# Nanobody Interface with a Kineococcus Enzyme Related to Lactoylglutathione Lyase

The target was a Kineococcus enzyme related to lactoylglutathione lyase: MPRVNAVTFLVRTGDGPDAVAWYSRLLGRGPDVSPLADLHEWELVPGAWLQVATGAAGVTPSSFRVRFGVADLTAAITAARDLGVAVKDPEVLPGTVAWTDLSDPWGNPLGLFQELAGSS

The starting nanobody, numbered sequentially rather than by an antibody scheme, was: QVQLQESGGGLVQAGGSLRLSCAASGITSSIVYMAWYRQTPGKQRERIAIIDYKDNIKYVDSVKGRFTISRDDAKNTMYLQMNSLIPEDTAVYYCNLGAFNDGTRSFFWGRGTQVTVSS

Modelled complex:
């Protein structure tokens, strides 16, 4: 198999003008590109893209979870809670990782994590 | 198939300027964006400038005010004008193109061009 050189993660959202606003507030910036009127994309890290499809009919939430790695999980949780998102207190594997999960308003599973290894 | 070719790299003294070009050929999809990335040894590739199909432009702070991205739709060519170069700009610069065709996203990379800024 050829080497994989990019990945995309598609989440579908239902009716409402606010999916772009919601993800823009969560991610701290607007989409990097919008290939269609109903498709908006953020490059989370080089070669990894979150795609938000708006207005899709018959949508079920994603069957997989997209977790965002952050430098400061406590700050990220505070920002998500300020959006009104129900975010659990983080789980911690000492010396390795801390994480918590959340969902977008359309039920798509998301998460936040912070690497603890190498922070010594 | 789609090919991207960077040109215009080289050695320049600090305070100097370079203009990079990225010529795209074999395009059969709608171009969504073109972008410049750079990479120094041991670090992750960094997107430094992006221009979308409506000419919306974004830069990283470290190049804002010094670098200018532009494109020529008739030639399917993107440019990066790099002014006031500093040694920290030394890197391999890569052209990147995102395209869209019937629900399929495609990503294309050039081979890169070396820029070396001497003090």
């Amino acid at each position: 198999m050829p080497r994989v050189n990019a990945v995309t993660f598609l989440v579908r959202t239902g009716d409402g003008p606010d999916a772009v606003a919601w993800y823009s507030r969560l991610l701290g910036r607007g989409p990097d590109v919008s290939p269609l009127a109903d498709l908006h994309e953020w490059e989370l890290v080089p070669g990894a893209w979150l795609q938000v499809a708006t207005g899709a009919a018959g949508v079920t939430p994603s069957s997989f979870r997209v977790r965002f790695g952050v430098a400061d999980l406590t700050a990220a949780i505070t920002a998500a809670r300020d959006l009104g998102v129900a975010v659990k207190d983080p789980e911690v594997l000492p010396g390795t990782v801390a994480w918590t999960d959340l969902s977008d308003p359309w039920g798509n599973p998301l998460g936040l994590f912070q690497e603890l290894a190498g922070s010594s | 198939q789609v090919q991207l070719q960077e040109s215009g790299g080289g050695l320049v003294q600090a305070g100097g300027s370079l203009r990079l070009s990225c010529a795209a050929s074999g395009i059969t999809s709608s171009i969504v964006y073109m972008a410049w990335y750079r990479q120094t040894p041991g670090k992750q590739r960094e997107r430094i400038a992006i221009i979308d199909y409506k000419d919306n432009i974004k830069y990283v702070d470290s190049v804002k005010g010094r670098f200018t991205i532009s494109r020529d739709d008739a030639k399917n060519t993107m440019y990066l004008q790099m002014n006031s170069l500093i040694p920290e700009d030394t890197a391999v610069y890569y052209c990147n193109l995102g395209a869209f065709n019937d629900g399929t996203r495609s990503f294309f990379w050039g081979r890169g061009t070396q820029v070396t800024v001497s003090s």

All structures and outcomes described here were computational predictions, and none was tested experimentally.

## Contacts of CDR1 and CDR3

For predicted binding to the target, the CDR1 mutation Y33S was inconsequential. Binder Tyr33 lay against target Val33 and Trp49, whereas serine reached only Val33. The ring's contact with Trp49 therefore appeared dispensable. The starting design remained the parent sequence, the best design so far, from which each new variant was made.

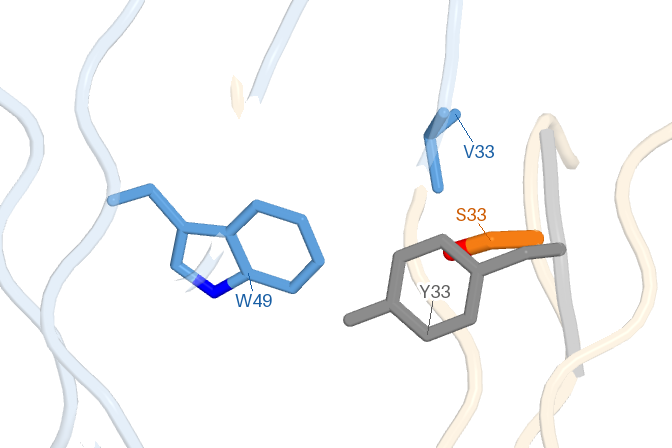
Y33S beside target Val33 and Trp49, with the old side chain in gray, the new in orange and target residues in blue. Each close-up shows one of several predicted models, with close polar atoms joined by dashes; the text goes by what most predictions agree on, which may be fewer bonds.

Given R105Y in CDR3, the variant was expected to bind far more weakly than the parent sequence. Binder Arg105 had formed a salt bridge with Glu41 on a target strand, which neutral tyrosine could not reproduce, and the variant could not be placed reliably on the target.

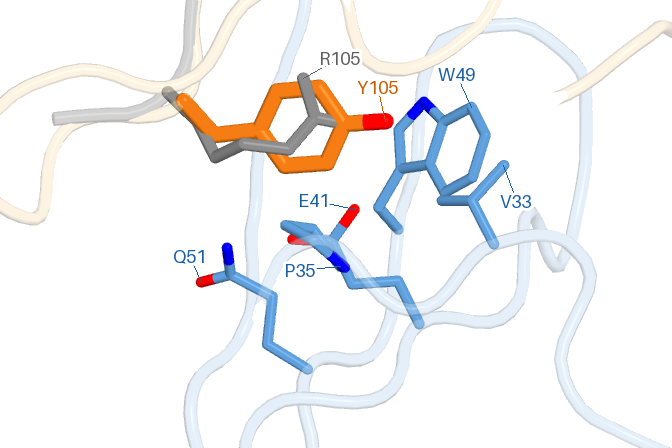
R105Y overlaid on the earlier pose, near target Glu41, Trp49 and Gln51.

Versus the parent sequence, the F107W variant was predicted to bind about equally well and was not retained. Both rings at this CDR3 position rested against target Ala6, Thr8 and Trp49, so the larger indole found no new partner.

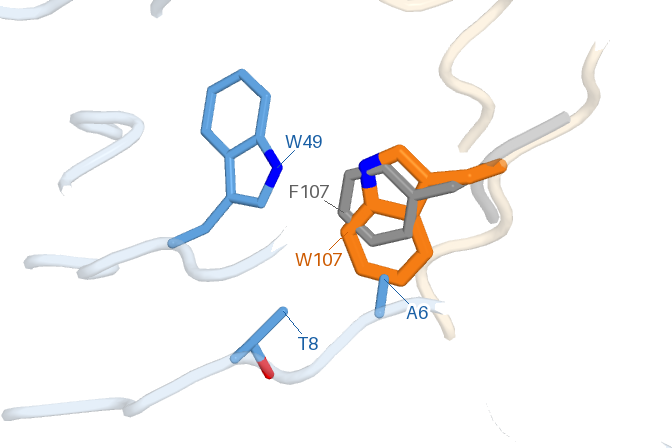
F107W with target Ala6, Thr8 and Trp49.

## Around target Val33

The I50L variant outperformed the parent sequence in modelled binding and replaced it. In CDR2, Ile50 had only grazed target Asp32 and Val33, whereas leucine settled against Val33. Moving the branch point farther from the backbone presumably gave a closer hydrophobic fit.

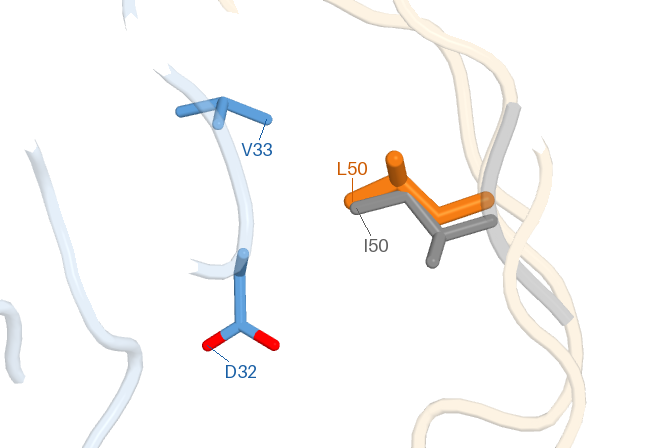
I50L with target Asp32 and Val33.

Y33I amounted to a large predicted setback. Isoleucine kept the contact with target Val33 and exchanged Trp49 for Pro35. Although binder Lys58 gained a hydrogen bond to the backbone of target Pro31, binder Val32 lost its contacts with target Val33 and Pro35, and binder Tyr53 its bond to the target Ser34 backbone. Since serine had been tolerated, the likelier cause was disturbance of neighbours by the β-branched side chain, rather than loss of the ring.

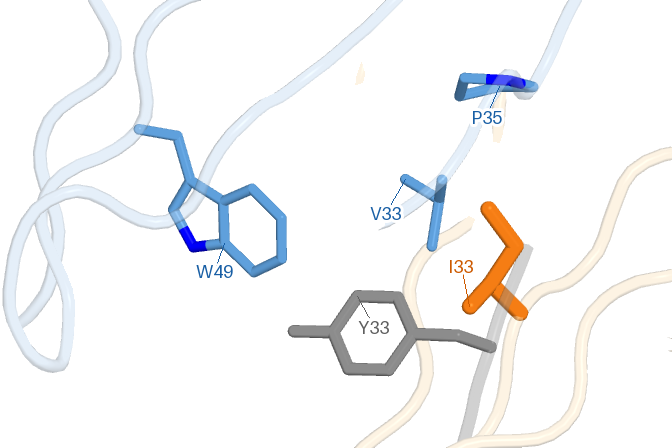
Y33I with target Val33, Pro35 and Trp49.

## CDR3 and the target strands

With F107Q in place, the nanobody was predicted to bind less well. Phenylalanine had covered target Ala6, Thr8 and Trp49, while glutamine merely brushed Ala6 and Trp49. A flexible, polar amide was probably a poor match for this largely nonpolar patch.

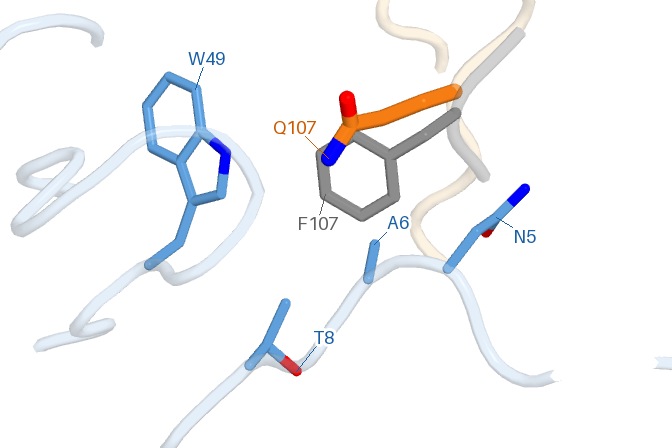
F107Q with target Asn5, Ala6, Thr8 and Trp49.

For computed binding, R105F was severely harmful. Phenylalanine supplied bulk but no charge to pair with target Glu41, and no dependable binding arrangement emerged.

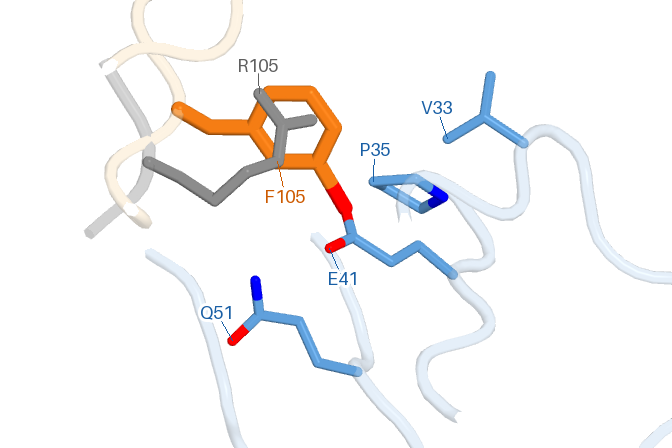
R105F with target Val33, Pro35, Glu41 and Gln51.

Given R105S, the variant was expected to fall far short of the parent sequence, and its position on the target was uncertain. Serine was unlikely to crowd the site, which pointed to the missing salt bridge with target Glu41 as the shared defect.

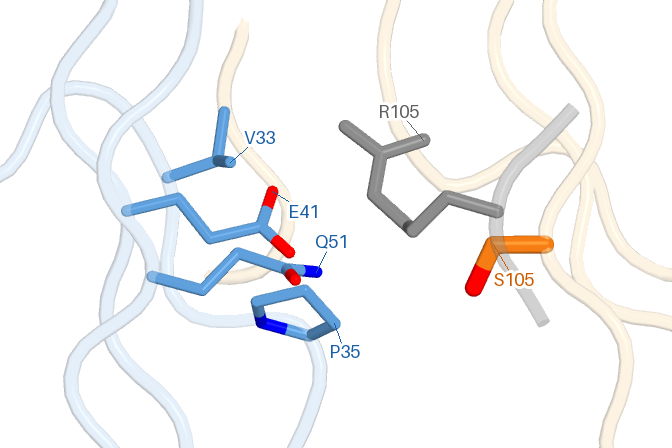
R105S overlaid on the earlier pose, near target Glu41 and Gln51.

Versus the parent sequence, which now carried Leu50, the R105Y variant was again predicted to be much the weaker binder. It had no reliable placement, suggesting that better packing at target Val33 could not offset losing the charge pair at Glu41.

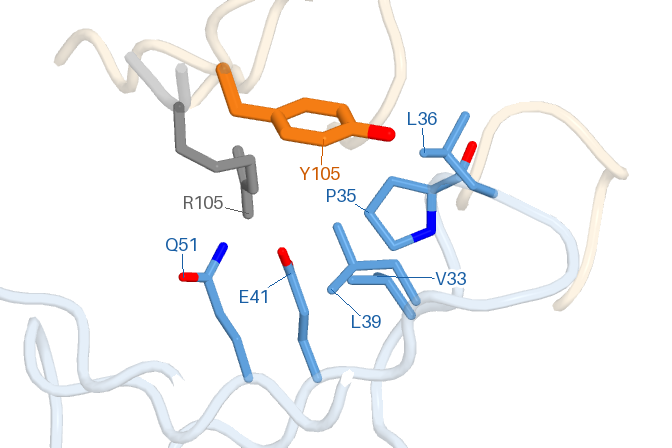
R105Y overlaid on the earlier pose, near target Leu39, Glu41 and Gln51.

## The target loop around Pro35 and the adjoining strands

The variant combining Y53F and F107I underperformed the parent sequence in predicted binding. Without its hydroxyl, CDR2 residue 53 traded a hydrogen bond to the target Ser34 backbone for contact with Pro35, while binder Ile107 reached target Ala6 and Trp49 but not Thr8. Binder Arg105 shifted its packing from target Glu41 to Thr8, and framework Tyr37 gained contact with target Pro46. Neither mutation could be blamed individually.

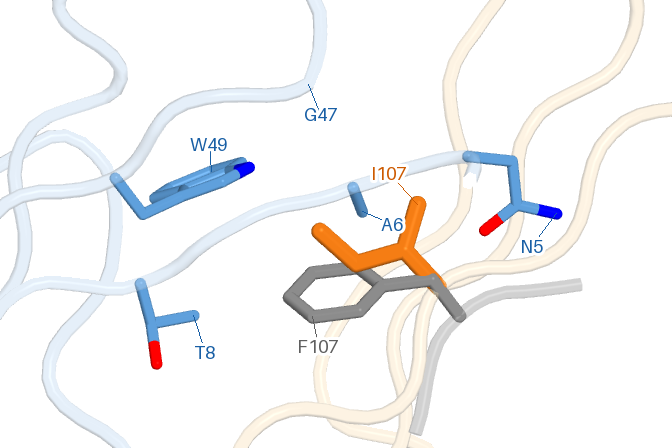
F107I with target Ala6, Thr8, Gly47 and Trp49.

The CDR3 mutation F100Y was, in sum, a neutral change in the predictions and was not kept. Tyrosine preserved the contacts with target Leu36 and Leu39 and added Pro35, so either ring seemed adequate for this hydrophobic surface.

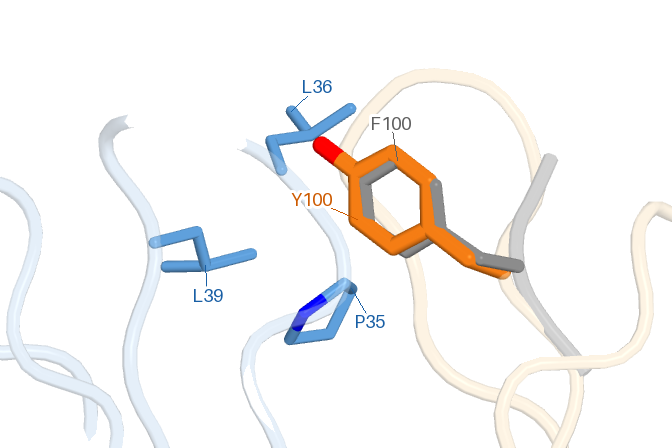
F100Y with target Pro35, Leu36 and Leu39.

With D55G and R105F in place, modelled binding was far worse and the complex was poorly defined. Asp55 in CDR2 had made no persistent target contact, whereas binder Arg105 had paired with target Glu41. The earlier result for R105F alone was enough to account for the loss, leaving the effect of D55G unknown.

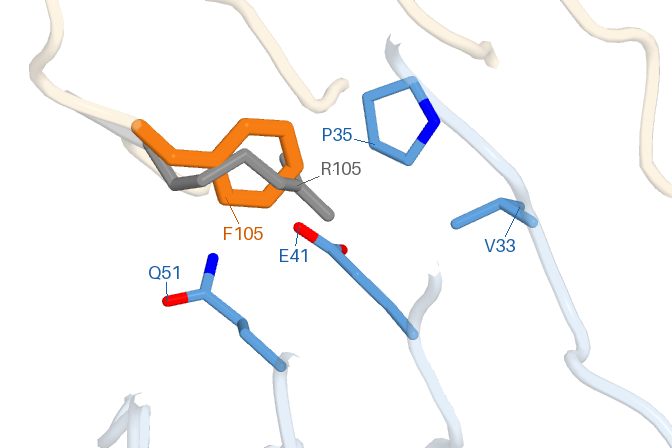
R105F with target Val33, Pro35, Glu41 and Gln51.

For predicted binding, Y33S together with N101D was beneficial, and this variant became the parent sequence. Serine again kept target Val33 and gave up Trp49, while CDR3 residue 101 made no lasting target contact before or after. The contacts thus did not explain the gain. The earlier neutrality of Y33S hinted at a role for N101D, but that comparison predated Leu50, and N101D was never examined alone.

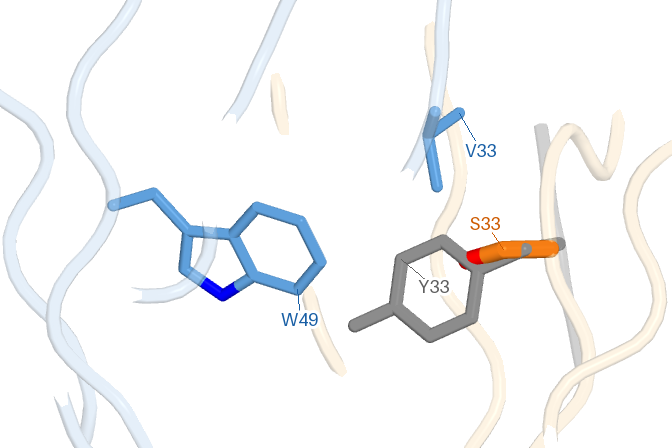
Y33S with target Val33 and Trp49.

Given F107L, the variant was expected to bind far less well than the new parent sequence, and it could not be positioned with confidence. Leucine retained hydrophobicity, so target Ala6, Thr8 and Trp49 apparently favored a broad aromatic face in particular.

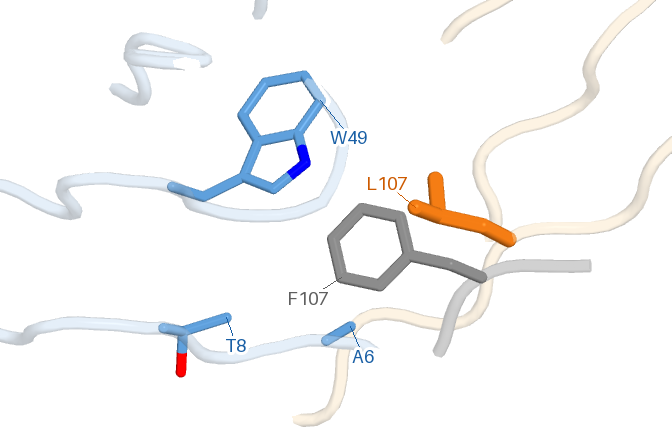
F107L with target Ala6, Thr8 and Trp49.

Versus the parent sequence, the variant carrying F100Y and R105Y was computed to be a much weaker binder, with no trustworthy placement. Binder Phe100 had rested on target Pro35, Leu36 and Leu39. Because F100Y alone had been neutral and R105Y alone very damaging, the lost salt bridge to target Glu41 was the probable cause.

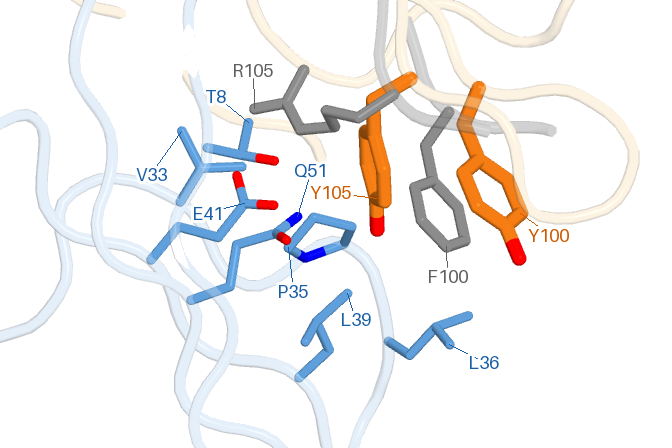
R105Y and F100Y overlaid on the earlier pose, near target Pro35, Leu36, Leu39 and Glu41.

The Y53D variant paralleled the parent sequence in modelled binding and was not adopted. Binder Tyr53 had leaned on target Pro35 and hydrogen-bonded to the backbone of Ser34 and Pro35, while aspartate made no stable contact. Neighbouring binder Lys54 gained a bond to the target Ser34 backbone, which may have compensated.

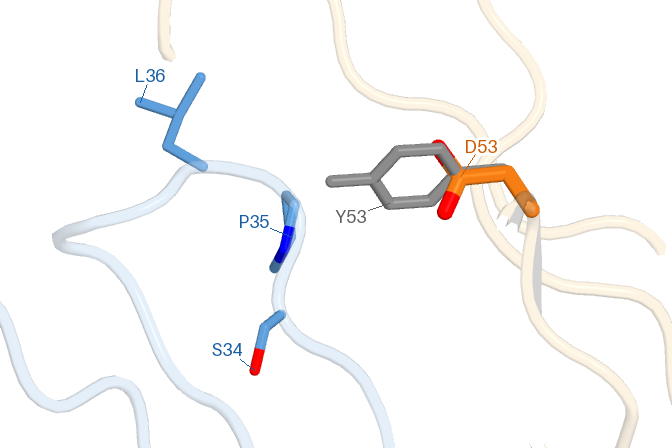
Y53D with target Ser34, Pro35 and Leu36.

F107W, on this parent sequence, represented a predicted improvement and was carried forward. Tryptophan met the same target residues as phenylalanine, namely Ala6, Thr8 and Trp49. Its wider ring may have covered them better in the presence of the intervening mutations, although the contacts did not reveal why it had been neutral earlier.

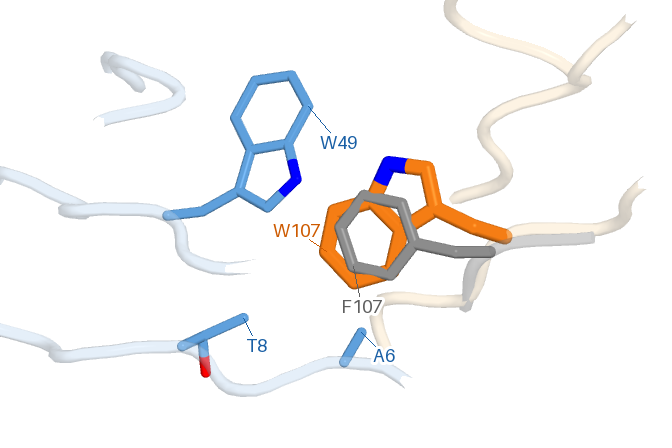
F107W with target Ala6, Thr8 and Trp49.

With L50H and F100W in place, the nanobody was predicted to bind far worse, and its orientation was unresolved. Histidine brought polarity where leucine had met target Val33, and tryptophan added bulk where phenylalanine had met target Pro35, Leu36 and Leu39. Either or both could have been responsible.

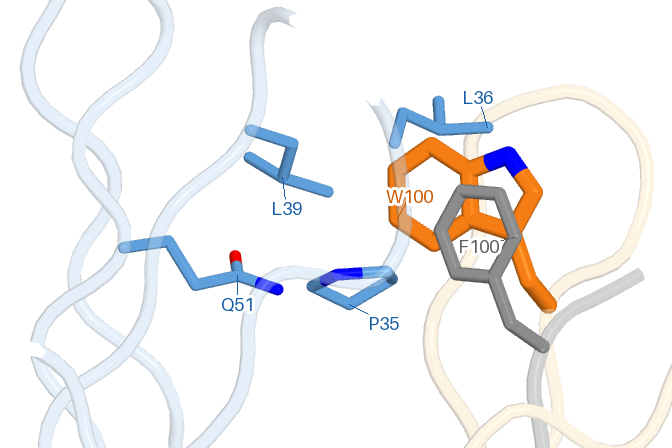
F100W with target Pro35, Leu36, Leu39 and Gln51.

## The interface as a whole

The best design carried Y33S, I50L, N101D and F107W: QVQLQESGGGLVQAGGSLRLSCAASGITSSIVSMAWYRQTPGKQRERIALIDYKDNIKYVDSVKGRFTISRDDAKNTMYLQMNSLIPEDTAVYYCNLGAFDDGTRSWFWGRGTQVTVSS

It was predicted to bind far better than the starting nanobody, with moderate confidence in the modelled interface.

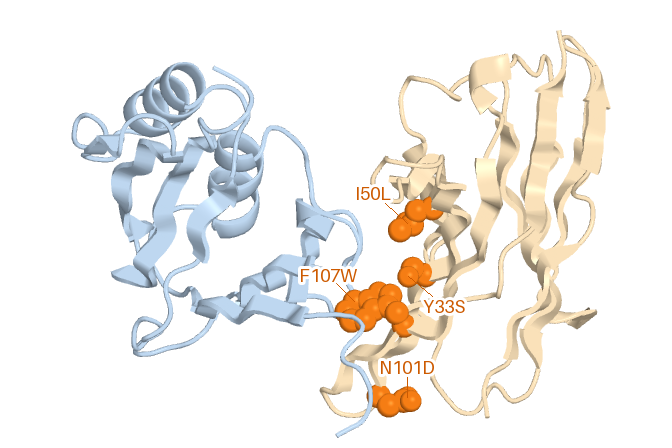
The final complex, with the target in pale blue, the binder in pale orange and the side chains that differ from the start as orange spheres.

Above all, the predictions favored arginine at binder position 105, opposite target Glu41. They also favored an aromatic ring at 107 over target Ala6, Thr8 and Trp49, with tryptophan preferred in the final background. Leucine suited position 50 beside target Val33, and phenylalanine or tyrosine suited 100 against target Leu36 and Leu39. Serine at 33 with aspartate at 101 helped as a pair, while 53 tolerated aspartate. Framework Arg47 formed salt bridges with target Asp32 and Glu43, and framework Tyr37 hydrogen-bonded to Glu43, although neither was varied.

The predictions disfavored tyrosine, phenylalanine or serine at 105, glutamine or leucine at 107, and isoleucine at 33, along with the pairs Y53F with F107I and L50H with F100W. Overall, they favored a binder that met this target's acidic residues with positive charge and its nonpolar patches with closely fitting hydrophobic side chains.